The target, a DUF192 domain-containing protein from Candidatus Beckwithbacteria, had this sequence: MKISRADSEAERRLGLSGRESMPKNEGMLFIFDRPGRYAFWMKGMKFPLDFIWIAGDKITEITGKVGIDQMNLRPQQPVDKILEVNSGWAAEHQIKIGDTVKYESVSN

The starting binder was an antibody Fv: VH: QVQLVQSGAEVKKPGSSVKVSCKASGGTNNYYFIHWVRQAPGQGLEWIGRIDMSDGDTNYNQKFKGRATITADKSTSTAYMELSSLRSEDTAVYYCARSDIRYMRDFDYWGQGTLVTVSS VL: QIQLTQSPSSLSASVGDRVTITCSASSSVEDVYWYQQKPGKAPKAWIYYTDNLESGVPSRFSGSGSGTDYTLTISSLQPEDFATYYCQQVDPFTSTFGGGTKVEIK

Folding the sequences together gives this model.
């Protein structure tokens, strides 16, 4: 899966807002400095998403089929990363709570 | 570092209008809200409205609909708030403040405030 | 439109006292945000999502609450905590502030 990162304040603020669509094998990873119960909303989004909530390297929660009118979406437990993917992607790829996430950067 | 710099103090007569500016600097894009909040002398904070700096979408406190107009110039990252039909009770410090579009947080950066005095 | 009622409107306390400020919403809200304002200055973000301290806020501050009832607590009041504190609710389209609580040190 190709992942865009949102690990600066400016990148986190933008997210996927304003985009018409996202390729089915892409996602956006929000990275925060500390754990929190971050409240997200779909303002400016033009397509639905799945939210994959991550603490450290473990998936702790999955919120599927989040529509563009969704307001105030937040995890039950603090997280330090959120992966946004196209709606239905988590189910199609059988992503489960407790799965380990590995982060790999392209080095040259 | 993001900074919000507002236009200077103004003295206005009743029935006139005032337009206050708020220039954002130090950011990398226009994907945020600018809010306008006022504070009358010795009083609390009162939310006036906000604008989405990326697309110009606005929302207003119903109390100010018809009198307040919030606009933006994306090329200069500047928001404006115009208040018409001024009355003495509109005397206040007018603040601009920034908030996130994609995740809800408090207003993280505030301008220095613009004193608007309405007097005969 | 949601109204926020803060109580008390002002209080005086001694250094070292435990201070509690309440914020009551006219209907249930998801979260409350808190601001500190010193005279002549713009408000500063202080607590977000009900109980998360902004960067640089001392650990003697805490927030709690749910539904319609929220609190800000200072466990041991310090001279620099002399300020007015505002609660806020935010929804996707609008925002509302409480009336403020002025904290004075005896």
């Amino acid at each position: 899966m190709k992942i865009s990162r949102a690990d600066s304040e400016a990148e986190r603020r933008l997210g996927l807002s304003g985009r018409e669509s996202m390729p089915k094998n892409e996602g956006m990873l929000f990275i925060f400095d500390r754990p929190g119960r971050y409240a997200f909303w779909m303002k400016g989004m033009k397509f639905p998403l799945d939210f994959i909530w991550i603490a450290g390297d473990k998936i702790t929660e999955i919120t599927g089929k989040v529509g563009i009118d969704q307001m105030n979406l937040r995890p039950q437990q603090p997280v330090d990363k959120i992966l946004e993917v196209n709606s239905g992607w988590a189910a199609e790829h059988q992503i489960k709570i407790g799965d380990t996430v590995k982060y790999e950067s392209v080095s040259n | 570092q993001v900074q919000l710099v507002q236009s200077g103090a103004e003295v206005k007569k009743p029935g006139s209008s005032v337009k206050v500016s708020c220039k954002a600097s130090g950011g990398t894009n226009n994907y945020y809200f600018i809010h306008w909040v006022r504070q009358a002398p010795g009083q609390g904070l009162e939310w006036i409205g906000r604008i989405d700096m990326s697309d110009g979408d606005t929302n207003y406190n119903q109390k100010f609909k018809g009198r307040a107009t919030i606009t933006a110039d994306k090329s200069t990252s500047t928001a404006y708030m115009e208040l018409s039909s001024l009355r003495s009770e509109d005397t206040a410090v007018y603040y601009c403040a920034r908030s996130d579009i994609r995740y809800m947080r408090d207003f993280d950066y505030w301008g220095q405030g613009t004193l608007v005095t309405v007097s005969s | 439109q949601i109204q926020l009622t803060q109580s008390p409107s002002s209080l005086s306390a001694s250094v070292g006292d435990r201070v509690t400020i309440t914020c009551s919403a006219s209907s249930s809200v998801e979260d409350v945000y808190w601001y500190q304002q010193k005279p002549g200055k713009a408000p500063k973000a202080w607590i977000y999502y009900t109980d998360n301290l902004e960067s640089g806020v001392p650990s003697r501050f805490s927030g709690s609450g749910s539904g319609t009832d929220y609190t800000l607590t200072i466990s041991s009041l310090q001279p620099e905590d002399f300020a007015t504190y505002y609660c806020q609710q935010v929804d996707p389209f609008t925002s509302t502030f409480g009336g403020g609580t002025k904290v004075e040190i005896k």

Binder residues are marked HC (heavy chain) or LC (light chain), and numbering runs sequentially along each chain shown. The target site combined a helix bearing Glu9, Arg12, Arg13 and Leu14 with a loop running from Tyr38 through Trp41 to Lys43. Target Phe32, Met71, Arg74 and Glu84 also met the binder, whose third heavy-chain loop, CDR-H3, reached both helix and loop. All structures and effects described here came from computation, and none was measured experimentally.

## Design 1

With HC S99G + HC Y103N + LC Y49N, the binder was predicted to hold the target less firmly. HC Tyr103 had rested against target Arg12, Phe32 and Phe40, and LC Tyr49 against target Tyr38. Removing both rings probably sacrificed that packing, although the variant could not be placed reliably. The starting design remained the incumbent, the best so far.

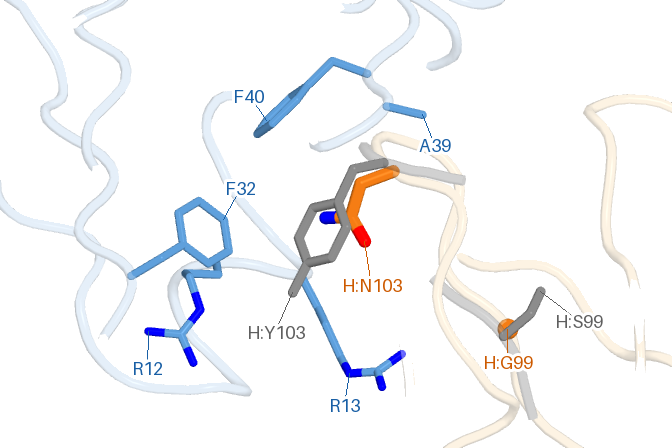
HC Y103N + HC S99G are shown near target Arg12, Phe32 and Phe40, with old side chains gray, new ones orange and target residues blue. The close-ups each come from a single predicted structure, whose polar contacts are dashed; the description keeps to bonds found in a majority of the models.

## Design 2

In the HC F33V + HC R102Y variant, predicted recognition of the target was far poorer. HC Arg102 had formed a salt bridge with target Glu84, which tyrosine cannot do, and HC Phe33 had covered target Trp41 and Lys43. No dependable complex emerged, so the cost of losing the charge and the ring could only be inferred.

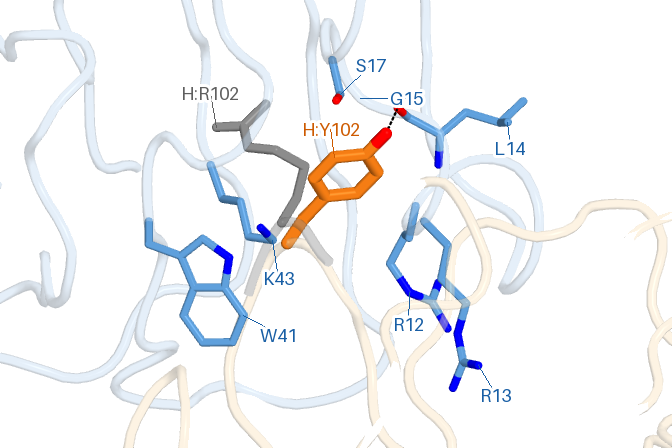
HC R102Y is shown with target Arg13, Trp41 and Lys43.

## Design 3

Modelled binding after HC I101Y + HC R102H + LC E30Q was weaker. Histidine is shorter than arginine and mostly neutral, making it an unlikely partner for target Glu84. The binding geometry was uncertain, however, and the other substitutions may have contributed.

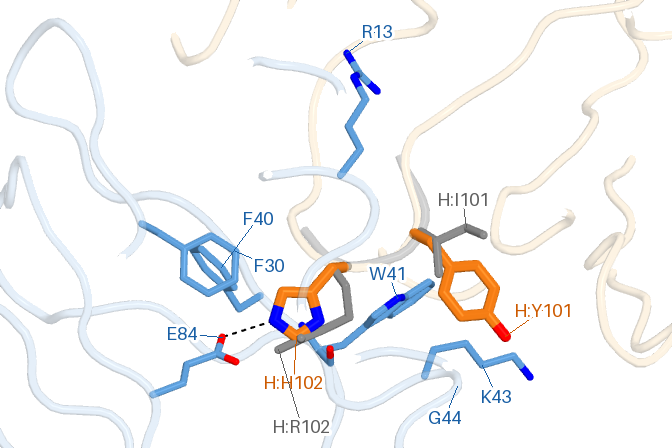
HC R102H + HC I101Y appear beside target Trp41, Lys43 and Glu84.

## Design 4

For HC I101T + HC D108F + LC S55W, computed binding went down. The substitutions removed the carboxylate of HC Asp108, which had paired with target Arg13, and made HC position 101, beside target Lys43, more polar. Either could have mattered, but there was no trustworthy structure to consult.

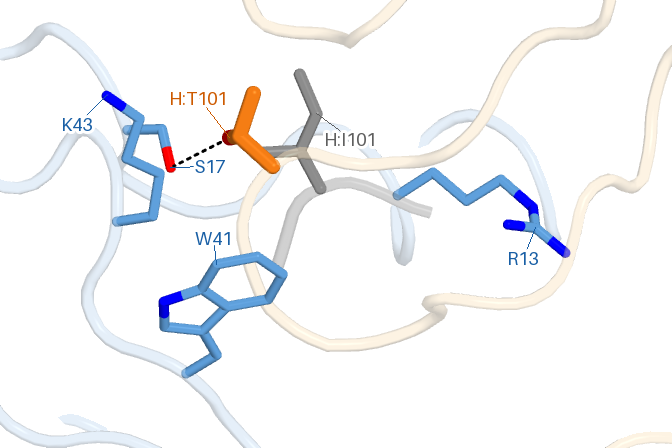
HC I101T is drawn with target Arg13, Trp41 and Lys43.

## Design 5

HC Y103A + LC E30D + LC D31M made for a worse predicted binder. Alanine offered little to replace the tyrosine against target Phe32 and Phe40, and methionine could not keep the salt bridge from LC Asp31 to target Arg74. Both explanations were tentative because the variant's placement was unresolved.

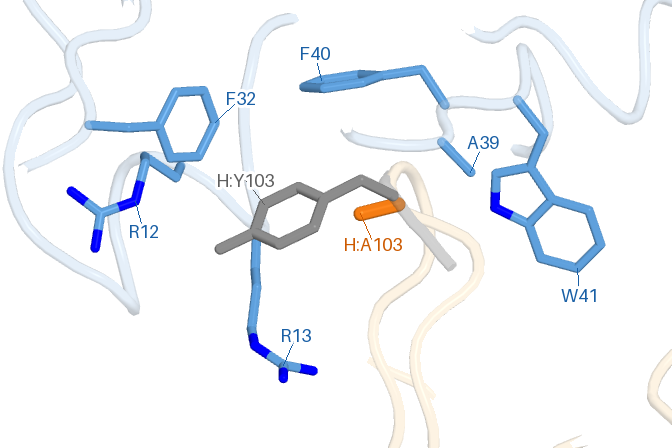
HC Y103A is shown near target Arg12, Phe32 and Phe40.

## Design 6

HC D100G + HC I101V seemed to enhance predicted affinity, and this design became the incumbent. HC Val101 kept the packing against target Lys43, while HC Gly100 gave up a salt bridge with target Arg13. The contacts did not explain the gain, though glycine may have let the loop settle more comfortably.

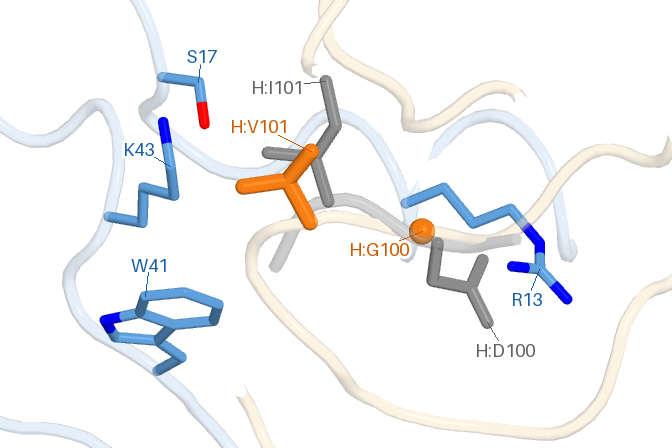
HC I101V + HC D100G appear with target Arg13 and Lys43.

## Design 7

With LC Y49W + LC D51W, the modelled binder held the target less firmly than the new incumbent did. LC Trp49 still lay against target Tyr38 but lost the tyrosine's hydrogen bond to the target Ala39 backbone, and LC Trp51 found no lasting contact. Larger rings apparently did not compensate for a well-placed polar group.

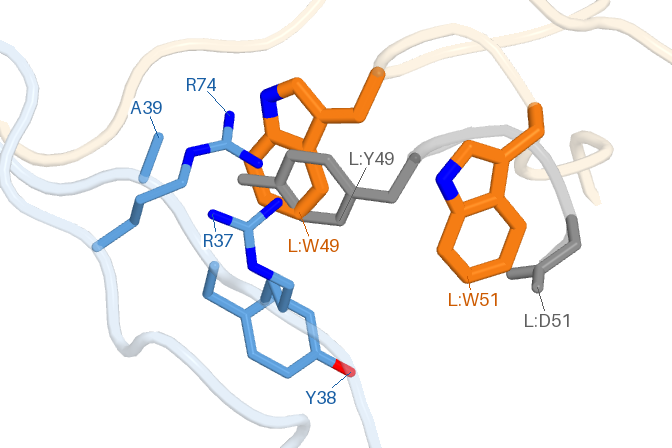
LC Y49W + LC D51W are shown near target Tyr38 and Ala39.

## Design 8

In the HC M104Y + LC F93W variant, computed recognition was poorer. HC Tyr104 kept the backbone hydrogen bond with target Ala39 but exchanged packing on target Ala39 and Asn72 for Trp41. LC Trp93 met target Met71 as before, and HC Asp108 lost packing against target Arg13. The added bulk may have fitted poorly.

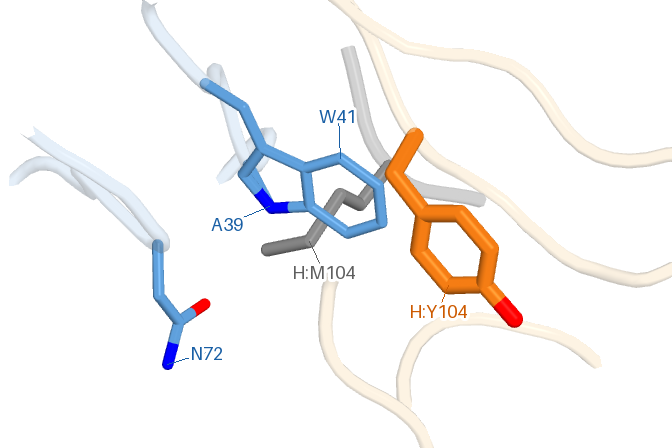
HC M104Y is drawn with target Ala39, Trp41 and Asn72.

## Design 9

Predicted binding after HC Y31H + HC R102K + HC D106K was weaker. Despite its positive charge, HC Lys102 lost the salt bridge with target Glu84 and the packing on target Met42 and Met45, suggesting that arginine's reach and shape mattered. HC His31 retained target Leu14 but lost Ser17 and Gly18, and HC Met104 lost its backbone bond with target Ala39.

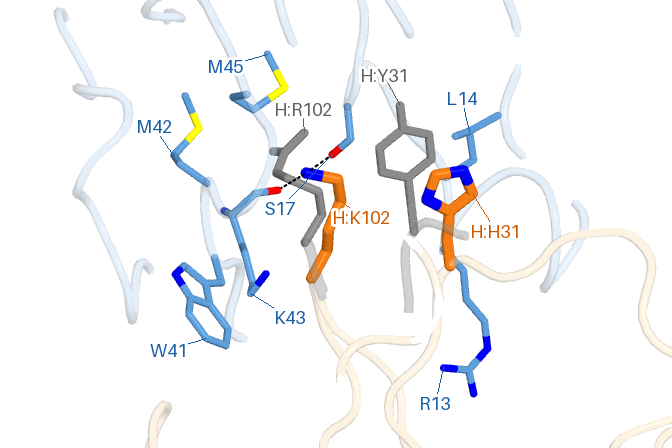
HC R102K + HC Y31H appear with target Leu14, Trp41, Met42 and Met45.

## Design 10

For HC Y103L + HC M104I + LC N52H, predicted binding went up, and all three substitutions were carried forward. HC Leu103 touched less of the target than tyrosine had but kept Phe32 and Phe40, so a ring was apparently dispensable. HC Ile104 added packing on target Phe40 and Trp41. LC His52 leaned on target Arg34 and hydrogen-bonded to the Pro35 backbone, where asparagine had only grazed. Any of these changes could have helped.

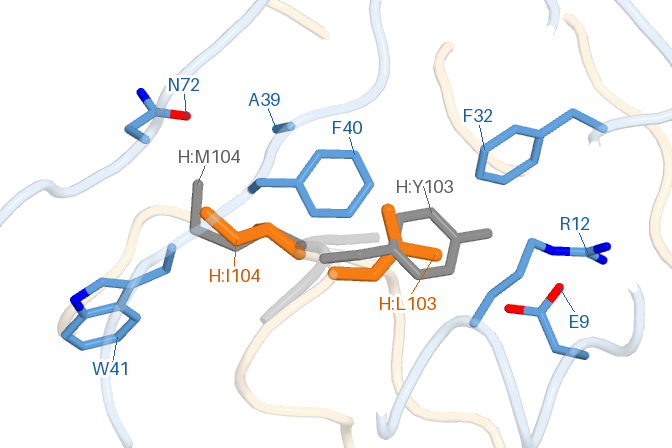
HC Y103L + HC M104I are shown with target Phe32, Ala39, Phe40 and Trp41.

## Design 11

HC F33R + HC I104T made for a far worse binder in the prediction. HC Arg33 lost the packing against target Lys43 and brought a positive charge to a region where binder aspartates engaged that lysine. The smaller, polar HC Thr104 lost target Phe40 and Asn72. Poorer charge matching and thinner hydrophobic contact were both plausible causes.

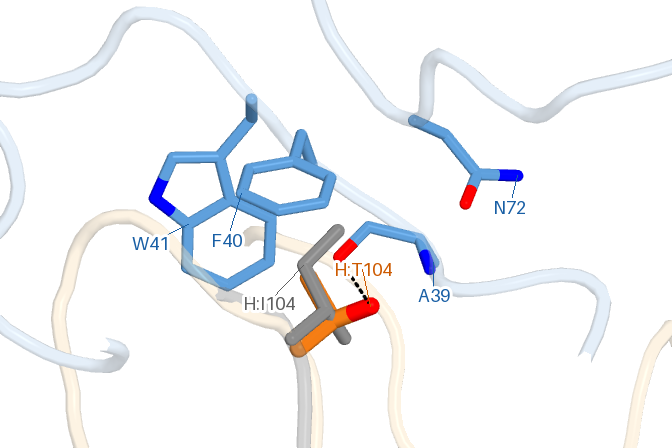
HC I104T is drawn near target Ala39, Phe40, Trp41 and Asn72.

## Design 12

HC Y31L + HC G100S + HC R102I seemed to diminish computed affinity greatly. HC Ile102 kept the backbone pairing with target Trp41 but packed against Arg13 and Phe40, abandoning Met42, Met45 and Glu84. HC Leu31 lost target Ser17 and Gly18. These losses resembled those in Design 9, again without separating the two positions.

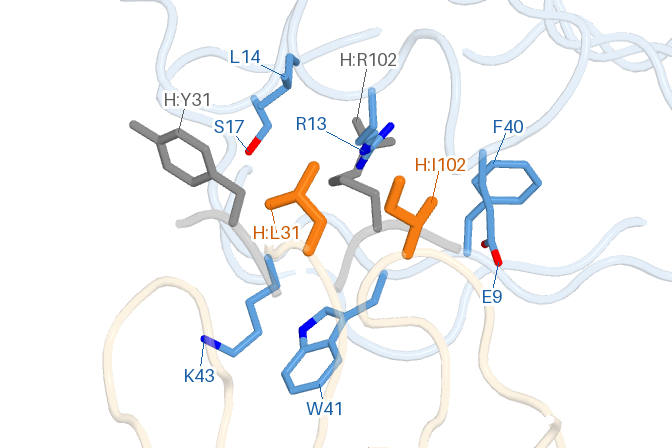
HC R102I + HC Y31L appear beside target Arg13, Leu14, Phe40 and Trp41.

## Design 13

With LC V90Y + LC F93L, the binder was predicted to hold the target more firmly, and it became the incumbent. LC Leu93 touched target Trp41 and Met71 just as phenylalanine had, and LC position 90 made no stable contact before or after. The benefit may have been indirect, since LC Glu30 gained a salt bridge with target Arg74.

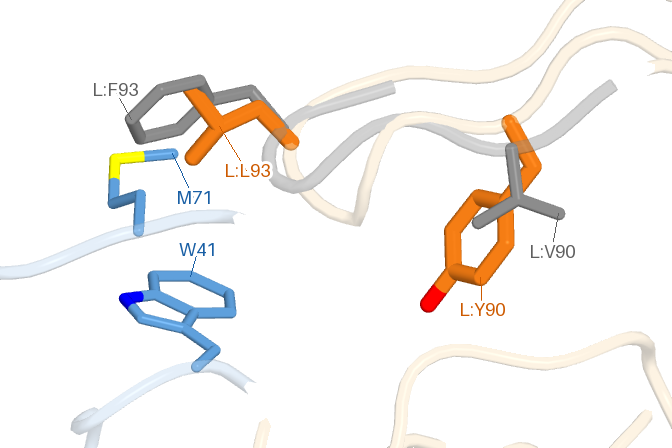
LC F93L + LC V90Y are shown with target Trp41 and Met71.

## Design 14

In the HC Y31F + HC R105L + LC E54Q variant, modelled recognition was about the same, and the incumbent was retained. HC Phe31 preserved the contacts with target Leu14, Ser17 and Gly18, suggesting that the tyrosine hydroxyl added little. HC Leu105 traded a salt bridge with target Glu9 for packing against target Arg13.

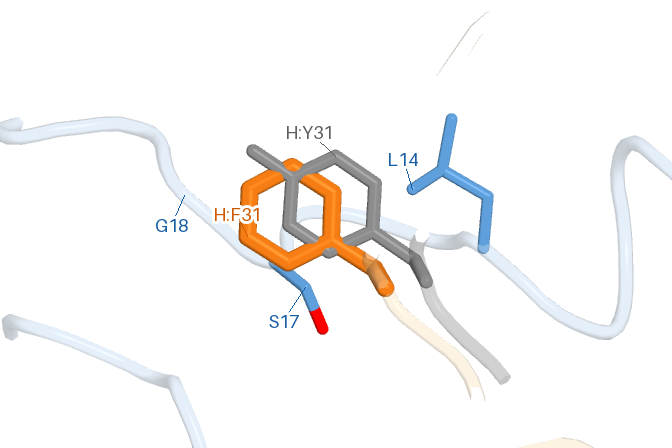
HC Y31F is drawn with target Leu14, Ser17 and Gly18.

## Design 15

Computed binding after HC I104L + LC Y48F was weaker. HC Leu104 met the same target residues as isoleucine, namely Ala39, Trp41 and Asn72, while LC Phe48, in the framework, lost only glancing contacts with target Arg34 and Tyr38. These small differences offered no clear explanation.

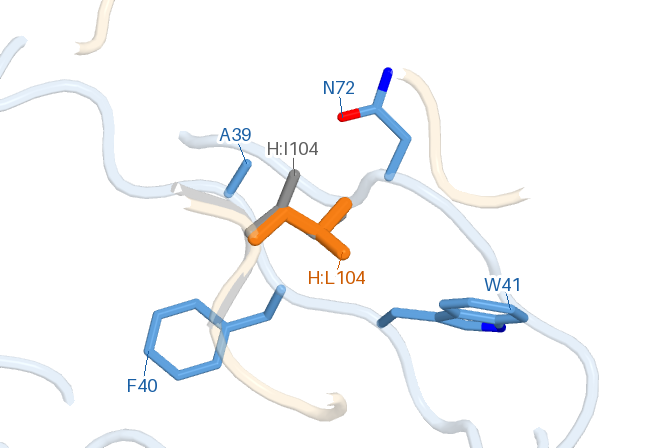
HC I104L appears near target Ala39, Trp41 and Asn72.

## Design 16

For HC N29H + HC R98Q + HC R105M + LC V29L, predicted binding went up, and all four substitutions entered the incumbent. HC Gln98 hydrogen-bonded to target Arg13, where arginine had placed two positive charges close together, and HC His29 gained packing on target Leu14. Together these probably outweighed the lost salt bridge between HC Arg105 and target Glu9. Neither HC Met105 nor LC Leu29 engaged the target consistently.

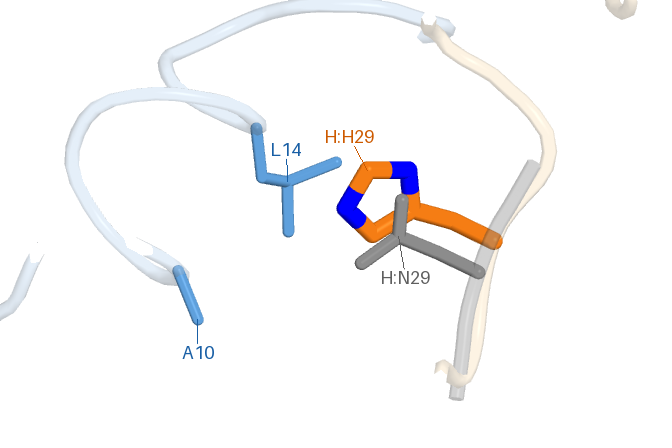
HC N29H is shown beside target Ala10 and Leu14.

## Design 17

HC H29N + HC S99Q + HC V101I + HC D106N made for a worse predicted binder. The restored HC Asn29 only brushed target Leu14, and HC Gln98 lost its hydrogen bond to target Arg13. HC Ile101 still packed against target Lys43, so the contacts pointed toward a loosened hold on the helix.

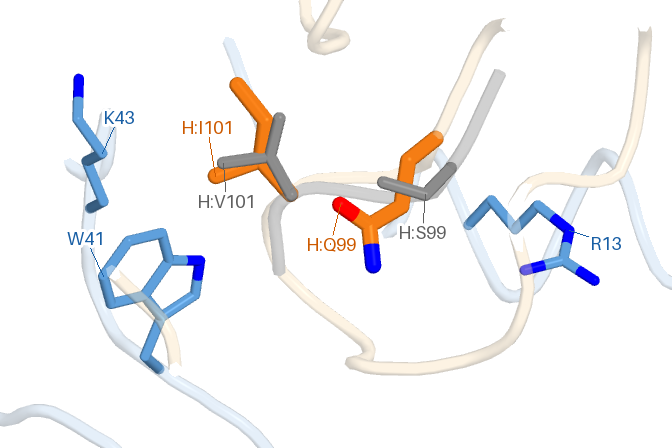
HC V101I + HC S99Q are drawn with target Arg13, Trp41 and Lys43.

## Design 18

HC H29Y + LC E30Q + LC L93W seemed to diminish predicted affinity. HC Tyr29 reached target Ala10 as well as Leu14, and LC Trp93 kept target Met71. However, neutral LC Gln30 lost the salt bridges with target Arg37 and Arg74, and the bond from HC Gln98 to target Arg13 disappeared. The polar losses probably exceeded any gain in packing.

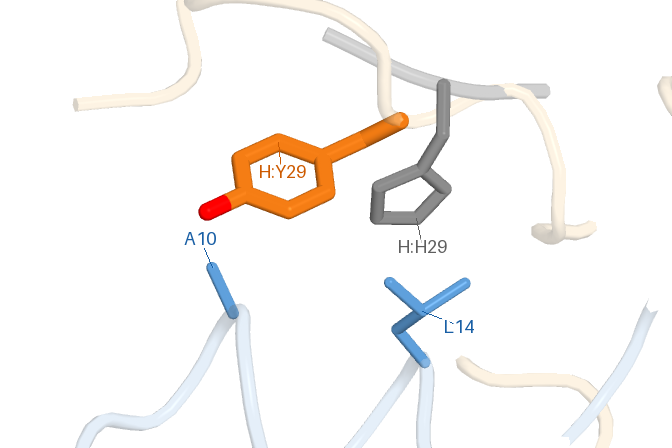
HC H29Y appears with target Ala10 and Leu14.

## What the predictions favored

Design 16 was the best overall, with a confidently modelled interface and far better predicted binding than the starting design. Its sequence was: VH: QVQLVQSGAEVKKPGSSVKVSCKASGGTHNYYFIHWVRQAPGQGLEWIGRIDMSDGDTNYNQKFKGRATITADKSTSTAYMELSSLRSEDTAVYYCAQSGVRLIMDFDYWGQGTLVTVSS VL: QIQLTQSPSSLSASVGDRVTITCSASSSLEDVYWYQQKPGKAPKAWIYYTDHLESGVPSRFSGSGSGTDYTLTISSLQPEDFATYYCQQYDPLTSTFGGGTKVEIK

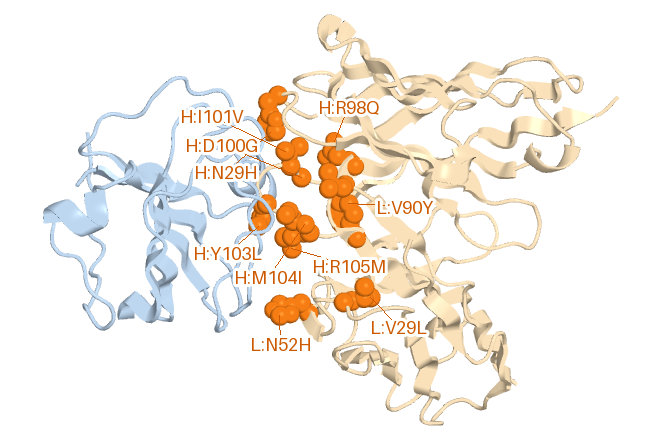
The final complex is shown with the target pale blue, the binder pale orange and side chains that differ from the start as orange spheres.

The predictions favored a CDR-H3 that paired its backbone with target Ala39 and Trp41 and carried arginine at HC 102 to reach target Glu84, Met42 and Met45. Medium-sized hydrophobic side chains suited the neighboring surface: HC Leu103 against target Phe32 and Phe40, HC Ile104 against target Ala39 and Trp41, and LC Leu93 against target Met71. Rings served at HC 29 and 31 near target Leu14 and at HC 33 over target Trp41, while LC Tyr49 and LC His52 combined packing with hydrogen bonds to the target backbone.

The target's basic residues favored acidic or neutral polar partners. HC Asp52, Asp55 and Asp57 surrounded target Lys43, LC Glu30 and Asp31 engaged target Arg74, and HC Gln98 and Asp108 met target Arg13. Not every salt bridge was needed, since improved designs gave up those at HC 100 and 105.

The predictions disfavored designs that replaced HC Arg102 or Phe33, shrank HC 103 to alanine or asparagine, neutralized LC 30 or 31, or put tryptophan at LC 49 or 93. Because substitutions always came in groups, each of these preferences remained an inference.